Substitutions in a nanobody against EsiB

The target is secretory immunoglobulin A-binding protein EsiB from an unclassified Arsenophonus.

Target sequence, possibly a single domain of the protein: MSAAYKQETDAQNNLAVLYATGKGIKKNIFRAIMWFATAAKLNNTVAKENLTRLQTSLVVKPTDLKLSKKYD

Starting nanobody (VHH), numbered sequentially along the chain: EVQLVESGGGLVEAGGSLRLSCVASGLTFTDYSMAWFRQVPGQEREFVSHISFDGRKTYYADSVKGRFTISRDNAKNAMYLQMNELKPDDTAVYYCAAIDIFNTLIRTPEKYDFWGQGTQVTVSS

All structures and binding outcomes described here are computed predictions, not measurements.

1. What does D54Q do in the binder's CDR2? Predicted affinity stays about the same, so the starting design remains the parent sequence. Asp54 only grazes target Thr56 and Val60, whereas Gln54, in a shifted pose, rests against target Asp72 and makes a backbone hydrogen bond with it. Binder Ser52 and Phe53 also reach that aspartate, and binder Arg56 meets target Lys69, but these new contacts bring no net gain.

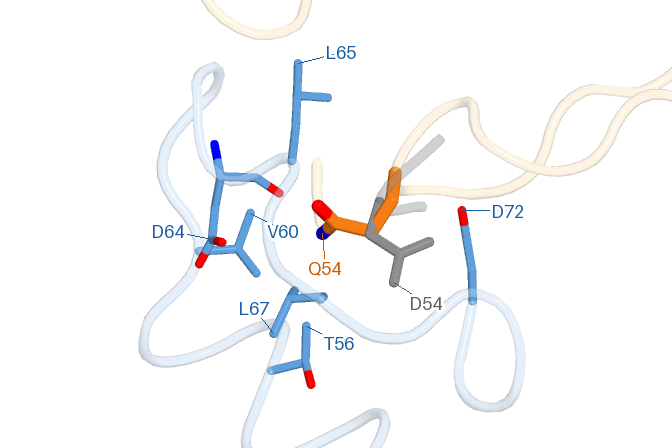
D54Q is shown with the old side chain in gray, the new one in orange, and target residues including Thr56, Val60 and Asp72 in blue. Dashes in these pictures mark polar contacts in a single prediction; the text counts only contacts that most of the models share.

2. How does the binder respond to F102L in CDR3? This mutant is predicted to bind far more weakly and is set aside. Phe102 nestles among target Val17, Ala20, Thr21, Phe36, Asn50 and Leu54, a largely hydrophobic patch of helical residues. With leucine, the binder cannot be placed reliably. Leucine is also hydrophobic, but it is smaller and lacks the flat ring, so it probably fills the site poorly.

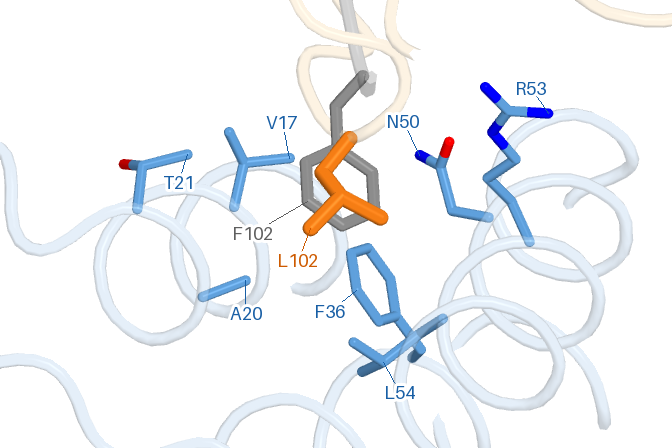
F102L is shown among target Val17, Ala20, Thr21, Phe36, Asn50 and Leu54.

3. What about F102Y at the same position? The mutant is predicted to bind about as well as the parent sequence, which keeps Phe102. Tyrosine touches the same target residues as phenylalanine, and binder Thr30 picks up a contact with target Lys61. The aromatic ring appears to be what suits this patch, with the added hydroxyl tolerated but of no evident use.

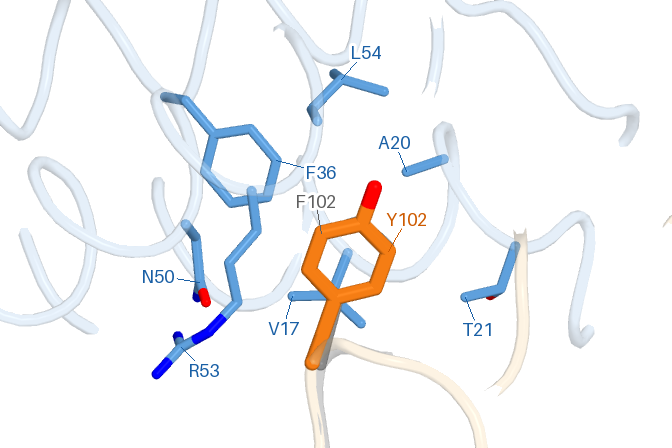
Target Val17, Ala20, Thr21, Phe36, Asn50 and Leu54 are drawn around F102Y.

4. What happens with D31E in CDR1? Predicted affinity rises, and Glu31 joins the parent sequence. Both the old aspartate and the new glutamate form a salt bridge with target Lys27, so the contacts alone do not explain the gain. Glutamate is longer by a methylene group, which may let its carboxylate meet the lysine with less strain.

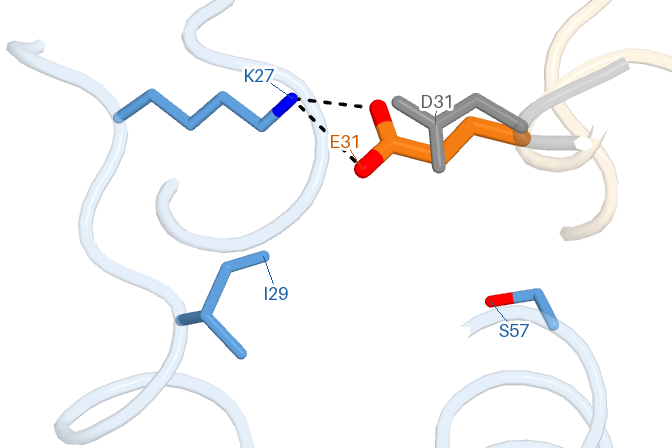
D31E appears with target Lys27, Ile29 and Ser57.

5. How does E31G fare at that position? It is predicted to bind worse, so Glu31 stays. Glycine has no side chain to pair with target Lys27 and makes no lasting contact of its own. The pose shifts, and binder Ala75 parts from target Pro62. Loss of the salt bridge is the likeliest cause, though a more flexible loop could contribute.

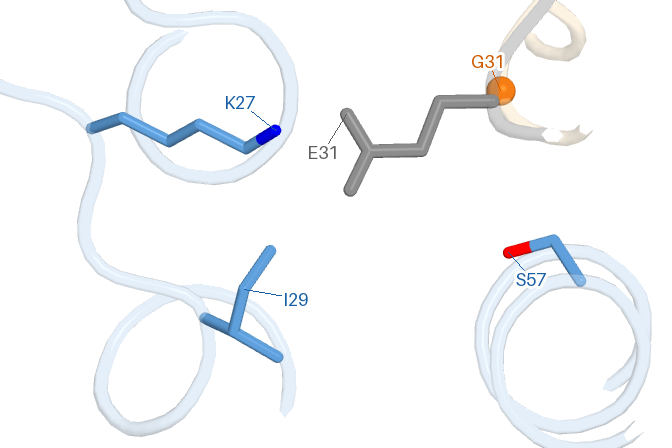
E31G is drawn alongside target Lys27, Ile29 and Ser57.

6. What follows from F102N in CDR3? By the model, this mutant is far less likely to bind, and it is dropped. A small polar amide replaces the ring that lies against target Val17, Phe36, Leu54 and their neighbours, and no dependable bound arrangement emerges. Asparagine offers little nonpolar surface and is costly to bury without hydrogen-bond partners, which probably makes it a poor match here.

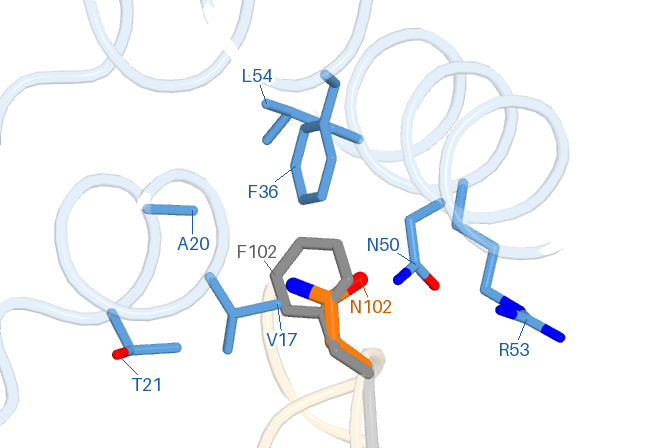
The F102N mutant is laid onto the earlier design's pose, with target residues including Val17, Phe36 and Leu54.

7. What is the effect of D100T, also in CDR3? Predicted affinity falls sharply, and the parent sequence is unchanged. Asp100 sits against target Thr21 and forms a salt bridge with target Lys23, while Thr100 only brushes them. Threonine is similar in size but neutral and branched near the backbone, which suggests that the carboxylate supplies much of this position's value.

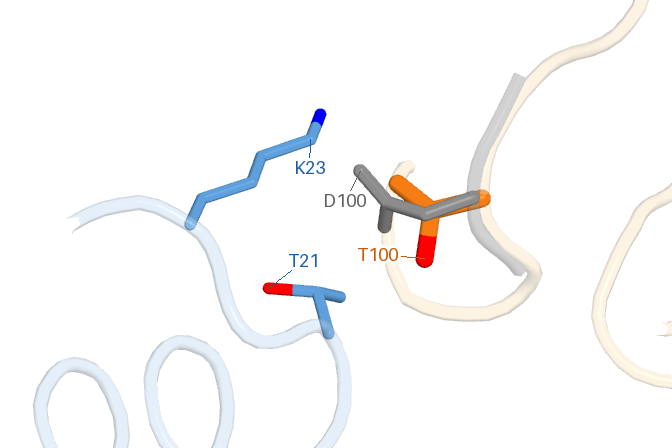
D100T is shown with target Thr21 and Lys23.

8. How does F102L behave now that the binder carries Glu31? It is again predicted to bind far worse, and Phe102 is retained. Where phenylalanine settles into the patch around target Phe36, leucine leaves the model without a trustworthy placement for the binder. The substitution in CDR1 evidently does not make up for losing the ring in CDR3.

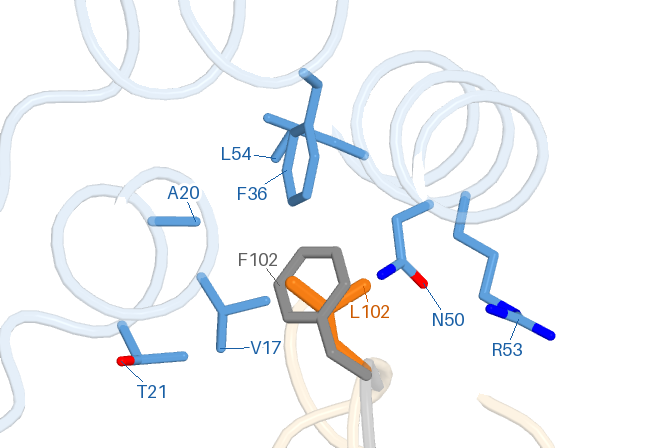
The F102L mutant is overlaid on the earlier design's pose, with target residues including Val17, Ala20, Phe36 and Leu54.

9. What does I101N do at the neighbouring CDR3 position? Predicted affinity decreases, so Ile101 is kept. Isoleucine leans on target Arg53, whereas asparagine makes only glancing contact with target Arg53 and Ser57. Binder Phe53 gains a contact with the arginine, but this does not offset the loss. Arginine has a hydrocarbon stem beneath its charged tip, and isoleucine plausibly suits that surface better than a polar amide does.

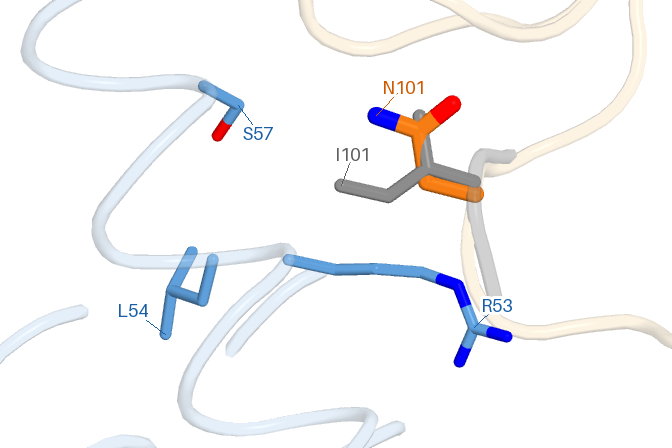
I101N appears with target Arg53, Leu54 and Ser57.

10. What comes of D113Q, near the end of CDR3? The mutant is much less likely to bind, by the model, and is not carried forward. Asp113 forms a salt bridge with target Lys23, the same lysine that binder Asp100 engages. With glutamine, the binder's position on the target becomes uncertain. An amide can form hydrogen bonds but has no net charge, so the lost attraction is a likely cause.

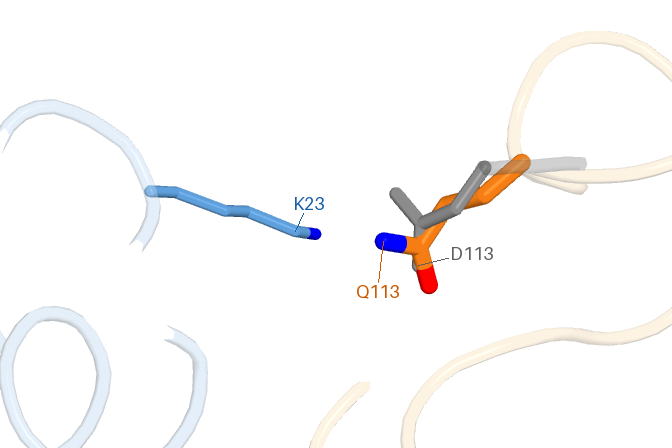
D113Q is drawn with target Lys23.

11. How does D100R in CDR3 compare with the parent sequence? It is predicted to bind far more weakly, and Asp100 stays. The aspartate's contacts with target Thr21 and Lys23 give way to a complex that cannot be modelled with confidence. Arginine brings a long, positively charged side chain to a spot beside a lysine, so repulsion and crowding may add to the loss of the salt bridge.

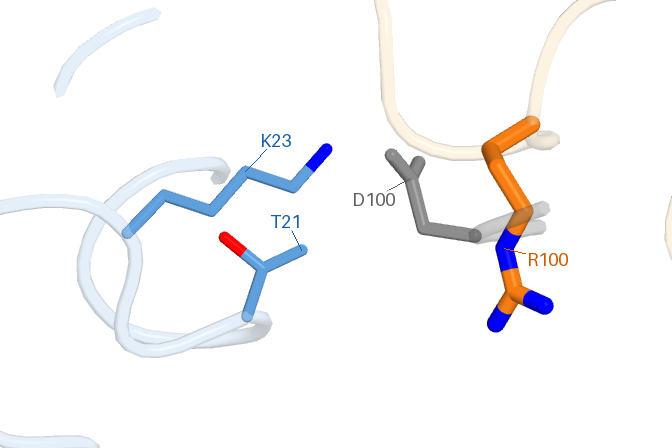
Target Thr21 and Lys23 are shown with D100R.

12. What happens when CDR3 takes D113T? Predicted affinity falls, and the substitution is left behind. In place of the aspartate's salt bridge, threonine makes only faint contact with target Lys23, and the pose moves. The penalty is smaller than with glutamine, for reasons the contacts do not reveal, but both neutral replacements point to a preference for negative charge here.

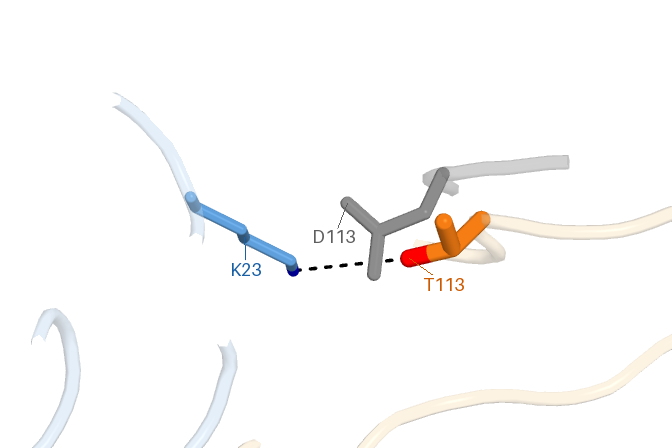
D113T is shown with target Lys23.

13. And what of D100G in the same loop? Predicted affinity decreases steeply, leaving the parent sequence as it is. Glycine removes the side chain that touches target Thr21 and pairs with target Lys23, and the model finds no convincing way to seat the binder. Threonine, arginine and glycine differ greatly in size and chemistry, so the missing carboxylate is the simplest explanation for their shared result.

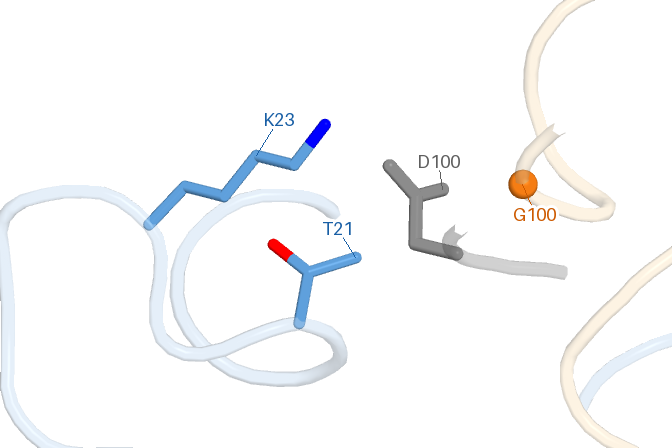
D100G appears with target Thr21 and Lys23.

14. What does T104Q change in CDR3? The mutant is predicted to bind more tightly and becomes the parent sequence, now carrying Glu31 and Gln104. Thr104 has no consistent contact with the target, while glutamine forms a hydrogen bond with target Arg53. The longer side chain presumably spans a gap that threonine cannot. The gain comes even though binder Ala75 loses its contact with target Pro62.

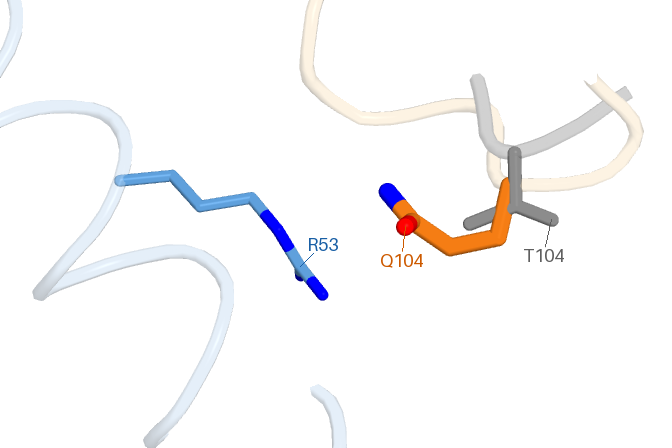
T104Q is drawn with target Arg53.

15. How does T30V fare in CDR1? Predicted affinity is essentially unchanged, and Thr30 remains. The pose shifts, but valine lies against target Val60 just as threonine does. The two side chains have nearly the same shape, with a methyl group in place of a hydroxyl, so this contact seems indifferent to that change in polarity.

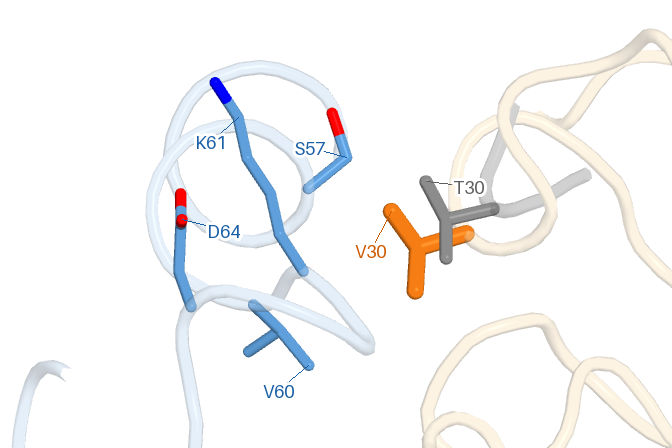
T30V is shown with target Ser57, Val60, Lys61 and Asp64.

16. What results from E31D, which restores the starting residue in CDR1? This mutant is predicted to bind more weakly, so the parent sequence keeps Glu31. Aspartate still forms the salt bridge with target Lys27, although the binder sits differently. The preference for glutamate therefore holds with Gln104 present, and it may reflect reach or geometry, since the charge and partner are the same.

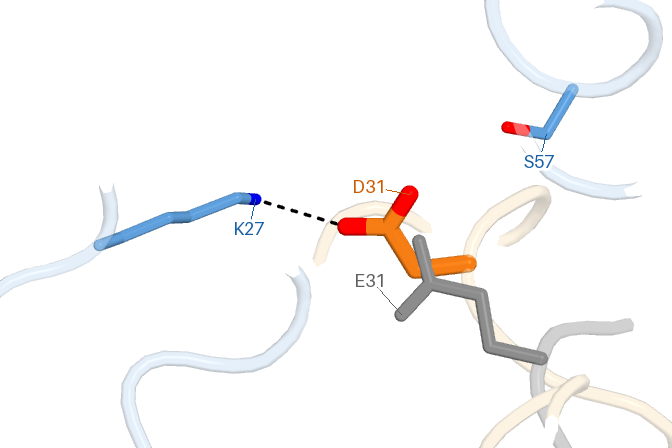
E31D appears alongside target Lys27 and Ser57.

17. What is the effect of S52D in CDR2? Predicted affinity increases, and Asp52 enters the parent sequence. Ser52 has no regular partner on the target, whereas aspartate forms a salt bridge with target Arg53. As the pose shifts, binder Phe53 comes to rest on that arginine and binder Ile101 gains a backbone hydrogen bond to it. The new charge pair probably helps both directly and by drawing these other residues into place.

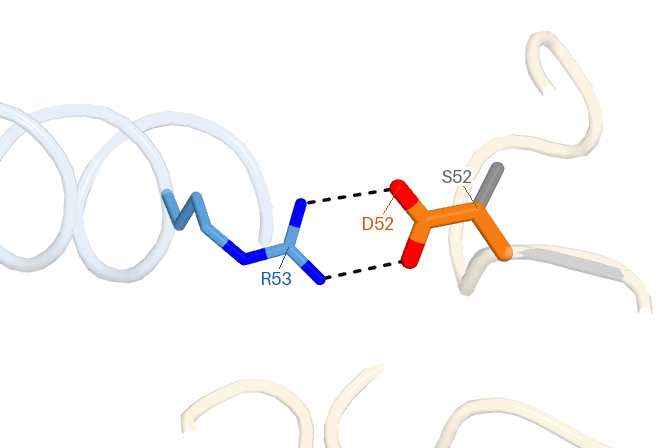
S52D is shown with target Arg53, with the old binder laid onto the new pose.

18. What does G55L do, also in CDR2? By the model, the mutant is about as likely to bind as the parent sequence, and Gly55 is kept. Neither glycine nor leucine makes a persistent contact with the target. There appears to be room for a larger side chain, but added hydrophobic surface offers little without a partner to cover it.

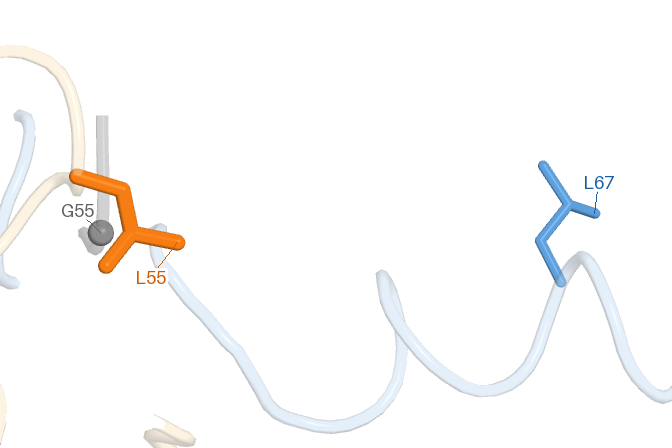
G55L is drawn with target Leu67.

The best design overall combines D31E, S52D and T104Q. It is predicted to bind far more tightly than the starting nanobody, and its interface is modelled with moderate confidence.

Final sequence: EVQLVESGGGLVEAGGSLRLSCVASGLTFTEYSMAWFRQVPGQEREFVSHIDFDGRKTYYADSVKGRFTISRDNAKNAMYLQMNELKPDDTAVYYCAAIDIFNQLIRTPEKYDFWGQGTQVTVSS

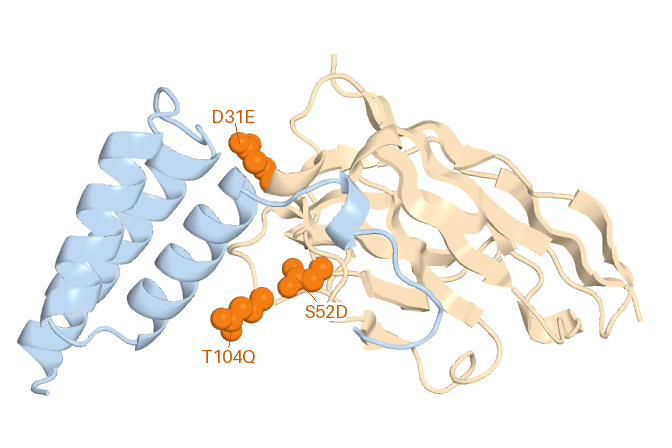
The whole final complex is shown with the target in pale blue, the binder in pale orange, and the side chains from D31E, S52D and T104Q as orange spheres.

Against this target, the predictions favor an aromatic anchor supported by well-placed acidic residues. The anchor is binder position 102, where phenylalanine or tyrosine covers target Val17, Ala20, Thr21, Phe36, Asn50 and Leu54. Binder Asp100 and Asp113 both pair with target Lys23, and every replacement tried at either position lowers predicted affinity. At binder position 31, facing target Lys27, glutamate is preferred over aspartate and glycine.

The predictions also favor surrounding target Arg53, with an acid at binder position 52 and nonpolar packing from binder Ile101. Binder Phe53 lies against target Arg53, Thr56 and Ser57, though no substitution tests its importance. Glutamine is favored over threonine at binder position 104, but its hydrogen bond to target Arg53 is not among the final design's contacts, so its role there is less certain.

The changes to avoid, according to the model, are removing the ring at binder position 102, neutralizing or reversing the charges that face the target's lysines, and exchanging binder Ile101 for a small polar residue such as asparagine. T30V, D54Q and G55L are tolerated but bring no predicted advantage.